Q: How does a small helical binder hold on to a surface where aromatic rings and other greasy side chains lie among charged groups? The target is a thioredoxin domain-containing protein from Acidimicrobiales.

Target sequence: MSTDTAATPEGDATTDSSDPSTVELHPLGGEPVSLGQQTRLFQLMAVVLDPYTEESSWILRTASRILAEFAEADCRTAWIITCGEADARTFLGPYAQEFLTFCDEDRSVVKALGLDEIPALVAVGTNGEVIESAEGWDPPAWREVTDEMARILAWNRPVFPKPGDPVPFPGTPAAG

Starting binder: NDEEYKEEYEYFMKEKKKIEEDKKKGKIDRLEEIAQMGFLDEEYQEAIENIEELKKEQKEALK

Folding the sequences together gives this model.
Amino acid sequence: MSTDTAATPEGDATTDSSDPSTVELHPLGGEPVSLGQQTRLFQLMAVVLDPYTEESSWILRTASRILAEFAEADCRTAWIITCGEADARTFLGPYAQEFLTFCDEDRSVVKALGLDEIPALVAVGTNGEVIESAEGWDPPAWREVTDEMARILAWNRPVFPKPGDPVPFPGTPAAG
Amino acid sequence: NDEEYKEEYEYFMKEKKKIEEDKKKGKIDRLEEIAQMGFLDEEYQEAIENIEELKKEQKEALK
């Protein structure tokens, strides 16, 4: 080890915390599954929201439209909500039925994905590793994510922003 | 035209005030307030978009 070992020892006490594939996803009404298992055959396009913030509510309709572009592609589309099931159902309402929904009450998923701010758009590869992410509502950064996924999947790209989409805004802390 | 927008705005403001009063009275908590306001904002935005689409169709029909 020729580099600073302080960055390495934190992951050796339990599972490898630098490998997000082992983090546990908690689907609404279902049994936990690891990120690696969820992405074994398909990549994952997910929007991460904190339901206790107004910022996440501002992007909900726009984020749904963006995910919907990929719903028929060969990828999984999902919400990741930093709360328990009851609060996720209340916050998402009918949107909970449109895509997979994972509850991240202890915020272990947002930590494993390396996110600093929410809302976020995250593309995860078939090996459970983050391909690209965008934090806050930042349309150029979100387009980098959707452009990369569309390229990988040979798929259409969503168009945003459109009239009615919110103006850009910074995210809120992913850690809560 | 202006009357349609005004009606939608007045409805939106009335419902917004109701949500705020419900929160103040303790009938709903903070998360419920955020969710209800979010869906109200969405409903209002959709209503405005519908008015704009109808006006666009009327303009094209007059050509």

A: It has to cover the nonpolar parts without stranding charges away from water. Here its second helix lies along the site. Every structure and outcome we discuss is a computed prediction, with no experiment behind it.

Q: The first variant changes binder isoleucine 34 to leucine and glutamate 42 to aspartate. Ile34 rests against the target's Tyr52, Thr53, Glu54 and Phe91, while Glu42 lies along Arg61 and hydrogen-bonds to Tyr95. What happens?

A: It scores far below the start, with no reliable binding pose. Moving the branch at 34 may spoil the fit, or aspartate may fall short of Tyr95.

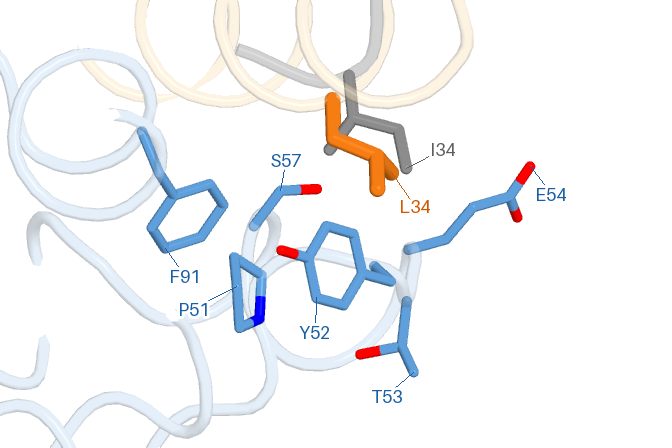
Isoleucine 34 to leucine near target Tyr52 and Phe91, with old side chains gray, new ones orange and target residues blue. Dashes in these pictures mark polar contacts in a single prediction; some don't hold up in repeat predictions, and the text doesn't count them.

Q: What about glutamate 32 to tyrosine with glutamine 45 to methionine? Glu32 grazes target Thr90, and Gln45 meets target Gly164.

A: This scores below the start, and its placement is uncertain. Both mutations make the interface's edge less polar, perhaps without finding anything to bury against.

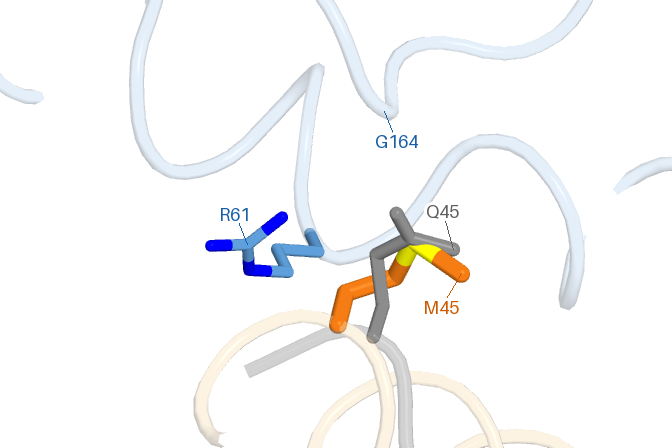
Glutamine 45 to methionine near target Arg61 and Gly164.

Q: Phenylalanine 39 to leucine, and glutamate 42 to lysine? Phe39 covers the target from Leu92 to Tyr95, and Glu42 touches Arg61 and Tyr95.

A: The pair scores far below the start, without a dependable pose. Leucine offers less surface than the ring, and lysine may be repelled by Arg61.

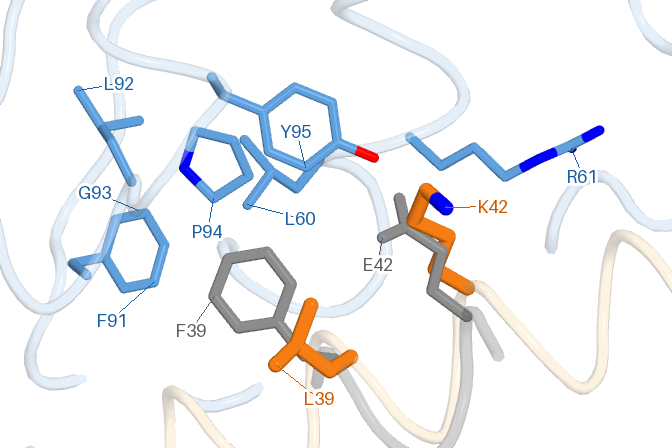
Phenylalanine 39 to leucine and glutamate 42 to lysine near target Arg61 and Tyr95.

Q: Suppose phenylalanine 39 to leucine comes instead with glutamate 49 to glutamine? Glu49 forms a salt bridge with target Arg61.

A: That scores far below the start too, and finds no convincing placement. The missing ring is a shared suspect, though neutralizing Glu49 could also matter.

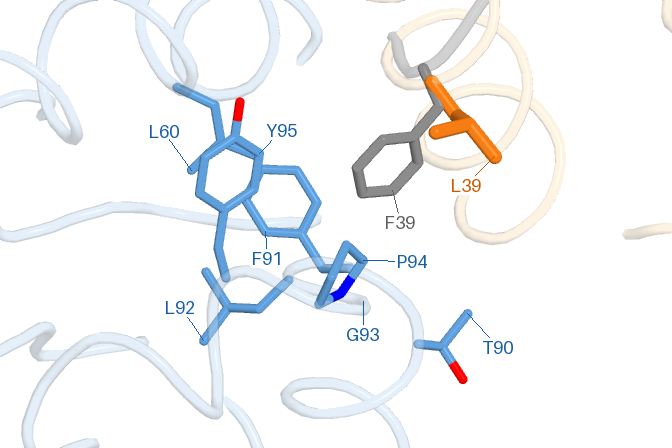
Phenylalanine 39 to leucine near target Pro94 and Tyr95, overlaid on the earlier pose.

Q: Glutamate 32 to aspartate, with isoleucine 34 to glutamine? Glu32 skims target Thr90, while Ile34 sits against Tyr52 and Phe91.

A: The variant scores far below the start, its pose unresolved. Glutamine's amide probably makes a poor substitute for hydrocarbon beside those rings.

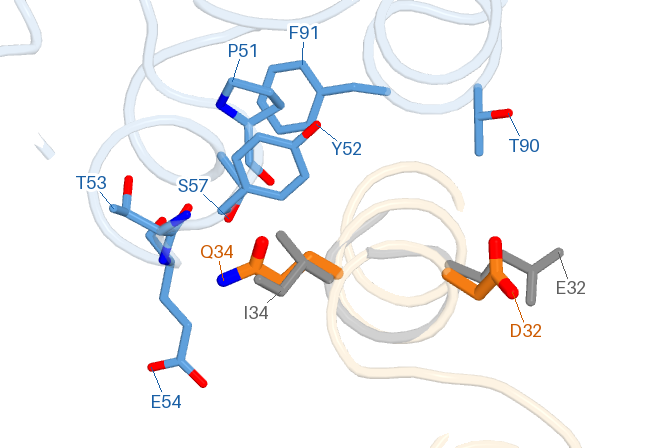
Isoleucine 34 to glutamine and glutamate 32 to aspartate near target Thr90 and Phe91, overlaid on the earlier pose.

Q: Aspartate 2 to glutamate, and leucine 31 to valine? Asp2 has no lasting target contact; Leu31 touches Pro51, Tyr52, Asp87 and Thr90.

A: This scores far above the start and becomes the best design so far. Val31 trades Pro51 for Phe91, which binder Ala35 now reaches too. Ile34 loses target Glu54, and binder Asp29 comes near the like-charged Asp87. Glu2 stays clear of the target, so the shorter valine plausibly lets the helix settle closer, though its effect is not isolated.

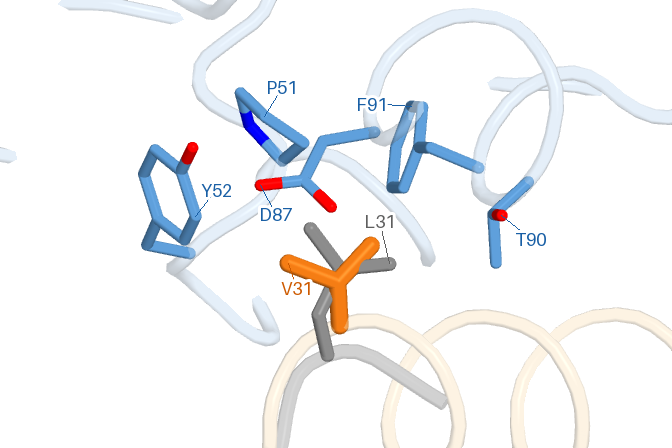
Leucine 31 to valine near target Tyr52, Thr90 and Phe91.

Q: From there, isoleucine 34 to valine, glutamate 42 to leucine and glutamate 46 to glycine? Ile34 contacts target Tyr52, Thr53 and Phe91, Glu42 bonds to Tyr95, and Glu46 brushes Arg61.

A: It scores far below the best design so far, with no trustworthy pose. Valine may leave a gap, leucine cannot keep the hydrogen bond, and glycine tends to loosen helices.

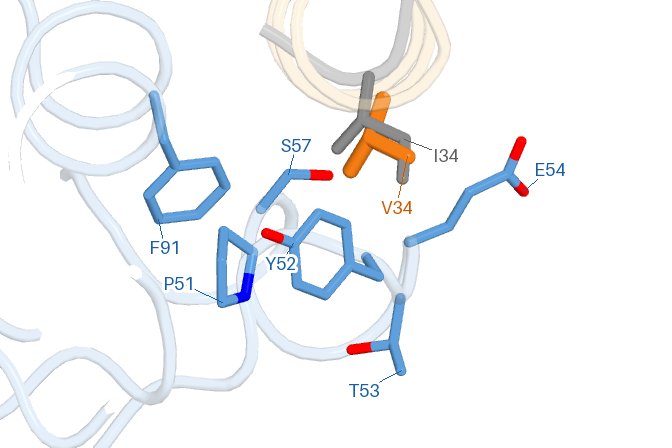
Isoleucine 34 to valine near target Tyr52 and Phe91.

Q: Isoleucine 34 to proline, plus alanine 35 to leucine? Both touch target Phe91, and Ala35 also meets Thr90.

A: These score far below the best design so far, and the docking is unclear. Proline lacks the backbone hydrogen a helix uses, and leucine may crowd alanine's small space.

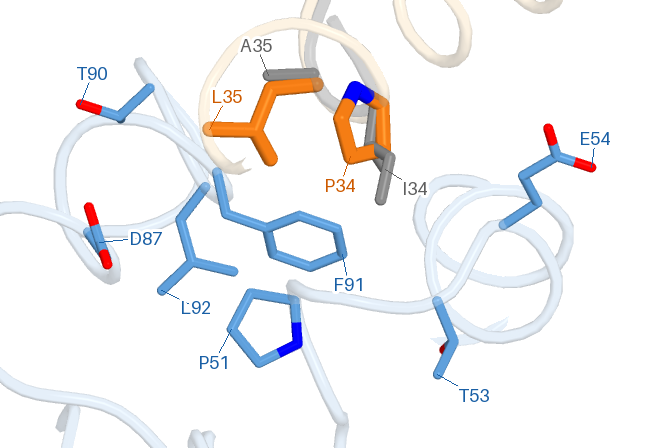
Isoleucine 34 to proline and alanine 35 to leucine near target Thr90 and Phe91, overlaid on the earlier pose.

Q: Glutamate 42 to serine, with glutamine 45 to methionine? Glu42 engages target Arg61 and Tyr95; Gln45 lightly touches Arg61 and Gly164.

A: The result scores far below the best design so far. Neither new residue keeps a consistent contact. Serine is probably too short to cover what glutamate did.

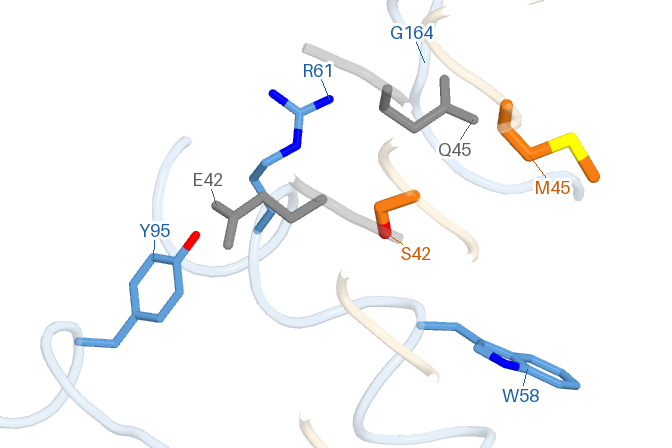
Glutamate 42 to serine and glutamine 45 to methionine near target Arg61 and Tyr95.

Q: Valine 31 to leucine, and phenylalanine 39 to lysine? Val31 nestles among target Tyr52, Asp87, Thr90 and Phe91, and Phe39 lies on Pro94 and Tyr95.

A: Together they score far below the best design so far, leaving the pose in doubt. This restores the bulkier residue at 31 and puts a charge against nonpolar rings; both may hurt.

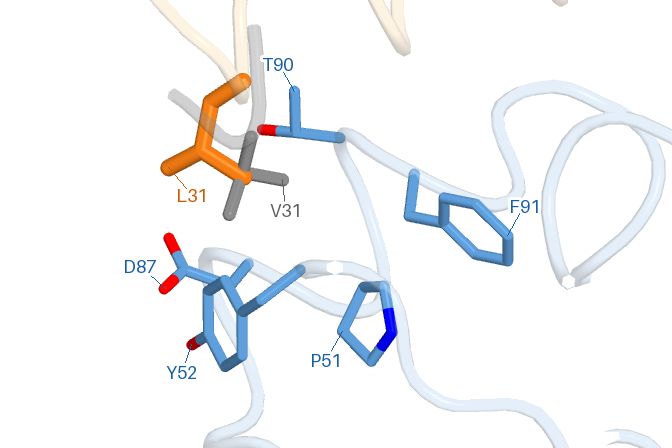
Valine 31 to leucine near target Tyr52 and Phe91.

Q: Aspartate 41 to arginine, glutamate 43 to aspartate and asparagine 50 to glutamate? None has a persistent target contact.

A: This variant scores above the best design so far and replaces it. The new residues make no lasting contacts either, though Ile34 regains target Glu54. The contacts offer little explanation; altered charge along the helix might contribute.

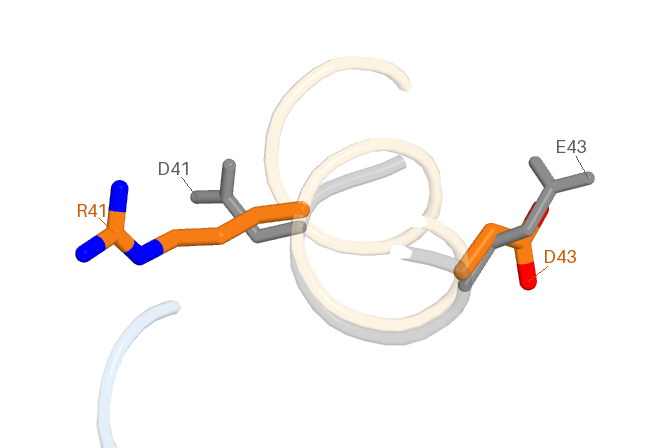
Aspartate 41 to arginine and glutamate 43 to aspartate, with no target residue close enough to draw.

Q: Valine 31 to alanine, isoleucine 34 to valine and glutamate 42 to arginine? Val31 and Ile34 share target Tyr52 and Phe91, and Glu42 adjoins Arg61 and Tyr95.

A: It scores far below the best design so far, with no settled pose. Shrinking both nonpolar residues probably leaves a hollow, and arginine brings a like charge toward Arg61.

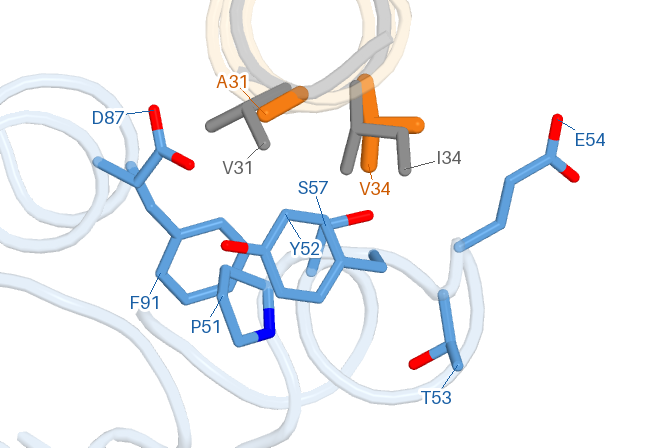
Isoleucine 34 to valine and valine 31 to alanine near target Tyr52 and Phe91, overlaid on the earlier pose.

Q: Arginine 30 to glutamate, glutamate 46 to serine and glutamate 49 to glycine? Arg30 hydrogen-bonds to the backbone of target Tyr52, and both glutamates pair with Arg61.

A: The trio scores far below the best design so far. Glu30 only grazes Tyr52, Ser46 skims Arg61 and Gly164, and Gly49 brushes Pro163 and Gly164. Binder Arg41 gains target Trp58, but Ile34, Ala35 and Phe39 each lose some contact. Removing the salt bridges and hydrogen bond likely loosens the helix.

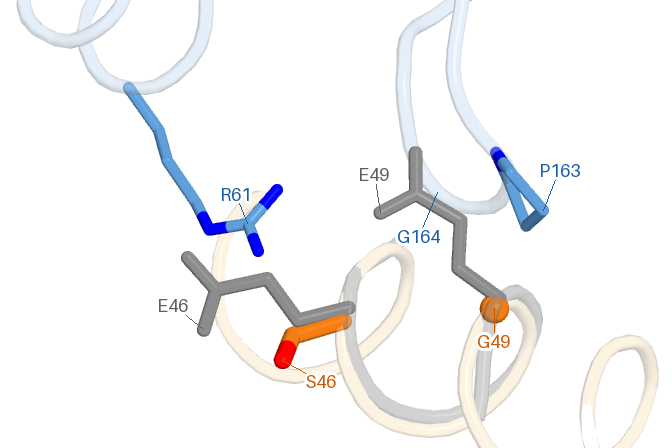
Glutamate 49 to glycine and glutamate 46 to serine near target Arg61 and Pro163, with the old binder overlaid on the new pose.

Q: Arginine 30 to serine, with glutamine 45 to glutamate? Arg30 has that backbone bond, and Gln45 rests on target Gly164.

A: This scores below the best design so far. Ser30 loses touch with the target, while Glu45 forms a salt bridge with Arg61. That arginine already has acidic partners, so another may not repay the lost bond.

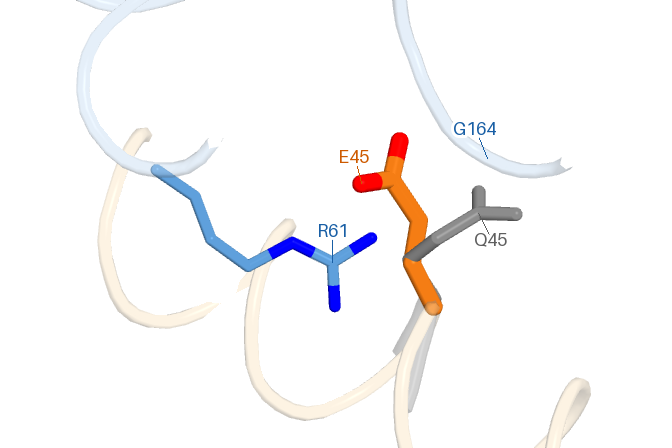
Glutamine 45 to glutamate near target Arg61 and Gly164.

Q: Isoleucine 34 to histidine, phenylalanine 39 to tyrosine and glutamate 49 to tryptophan? Ile34 spans target Tyr52 to Glu54 plus Phe91, Phe39 covers Gly93 to Tyr95, and Glu49 pairs with Arg61.

A: The combination scores far below the best design so far. His34 hydrogen-bonds to the Pro51 backbone but loses Phe91, Tyr39 keeps only Tyr95, and Trp49 leans on Pro163. Binder Arg41 gains Trp58 and Glu42 a salt bridge with Arg61, apparently too little to offset the poorer nonpolar fit.

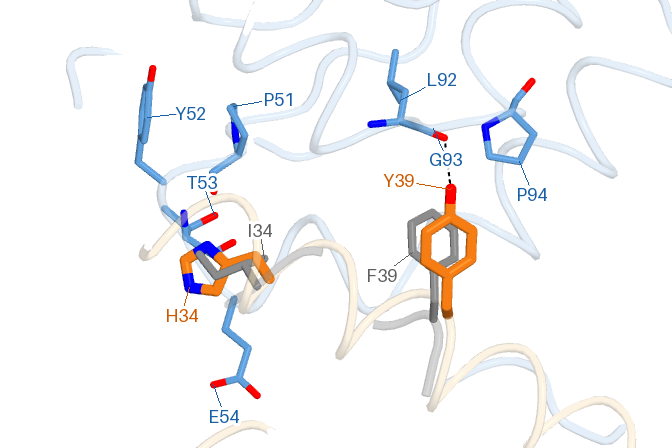
Isoleucine 34 to histidine and phenylalanine 39 to tyrosine near target Pro51, Tyr52 and Pro94.

Q: Glycine 38 to methionine, and glutamate 42 to isoleucine? Gly38 hardly reaches target Ser57; Glu42 lies against Arg61 and bonds to Tyr95.

A: This pair scores above the best design so far and is carried forward. Met38 reaches Ser57, Leu60 and Phe91, and binder Phe39 gains Leu60, while Ile34 loses Glu54. Ile42 keeps Arg61 but gives up Tyr95, so that hydrogen bond is dispensable here. Methionine likely fills the space glycine left empty, though the two mutations cannot be separated.

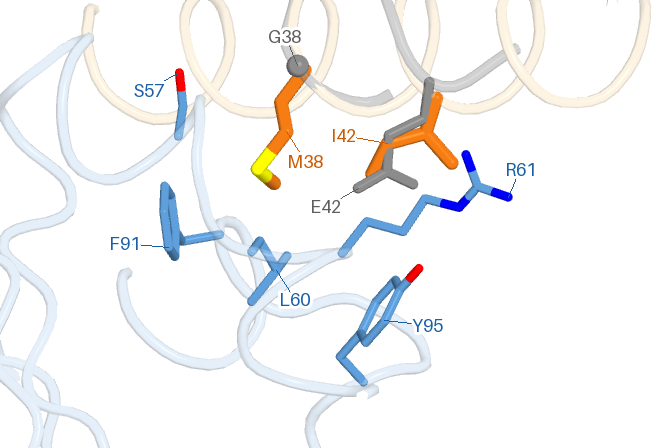
Glutamate 42 to isoleucine and glycine 38 to methionine near target Leu60, Arg61 and Phe91.

Q: Isoleucine 34 to leucine, with arginine 41 to serine? Ile34 touches target Tyr52, Thr53 and Phe91, and Arg41 now hydrogen-bonds to Ser57.

A: It scores far below the best design so far. The binder shifts: Leu34 lands on target Phe99 and Leu100, Ser41 bonds to Arg76, and binder Glu46 loses its bridge to Arg61. Isoleucine's shape may help hold the original placement, as may arginine's reach.

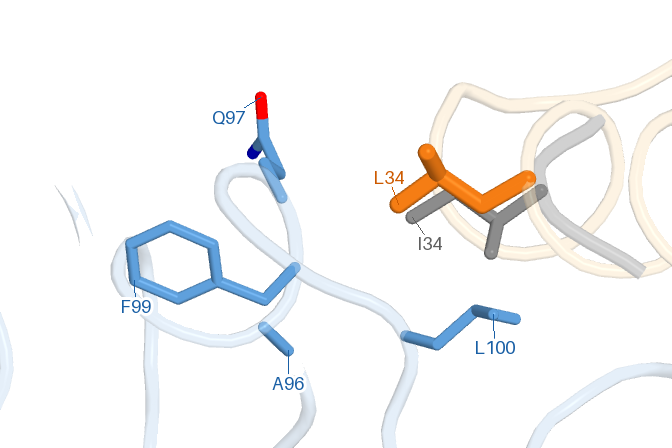
Isoleucine 34 to leucine near target Phe99 and Leu100, with the old binder overlaid on the new pose.

Q: Lysine 23 to tyrosine, glutamate 32 to lysine and lysine 63 to glutamine? Only Glu32 contacts the target, at Thr90.

A: This scores about level with the best design so far, which stays. Lys32 still touches Thr90 and the others remain out of contact, suggesting that charge at 32 matters little.

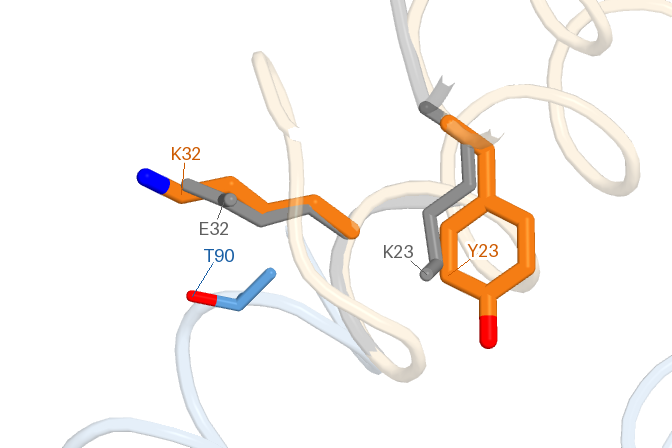
Glutamate 32 to lysine and lysine 23 to tyrosine, with target Thr90.

Q: Which design comes out best overall?

A: The one that adds Met38 and Ile42 to the earlier Glu2, Val31, Arg41, Asp43 and Glu50. It scores far above the start, with a confidently predicted interface.

Final binder: NEEEYKEEYEYFMKEKKKIEEDKKKGKIDRVEEIAQMMFLRIDYQEAIEEIEELKKEQKEALK

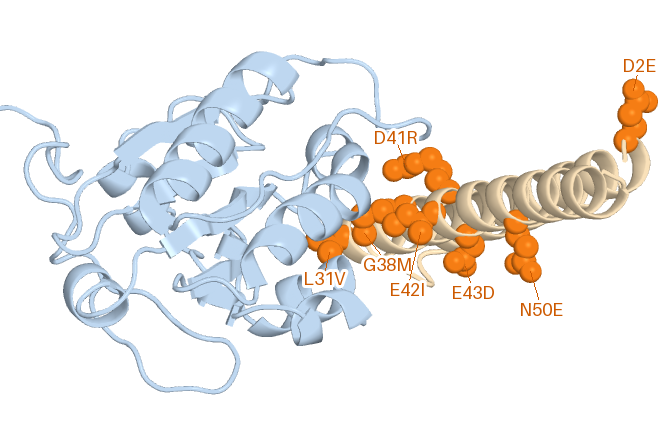
The final complex, with the target pale blue, the binder pale orange and side chains differing from the start as orange spheres.

Q: What does this target want from a binder?

A: The predictions favor a closely fitted nonpolar helix face: compact Val31, branched Ile34 and small Ala35 around target Tyr52, Thr90 and Phe91, flexible Met38 reaching Leu60, and aromatic Phe39 over Pro94 and Tyr95. Further along, they favor Ile42 against target Arg61, acidic Glu46 and Glu49 pairing with it, and Arg41 bonding to Ser57.

They disfavor replacing Ile34 or Phe39, even conservatively, as well as short or positive side chains at 42, methionine at 45, and stripping away Arg61's acidic partners. Since mutations always come in groups, each preference remains an inference.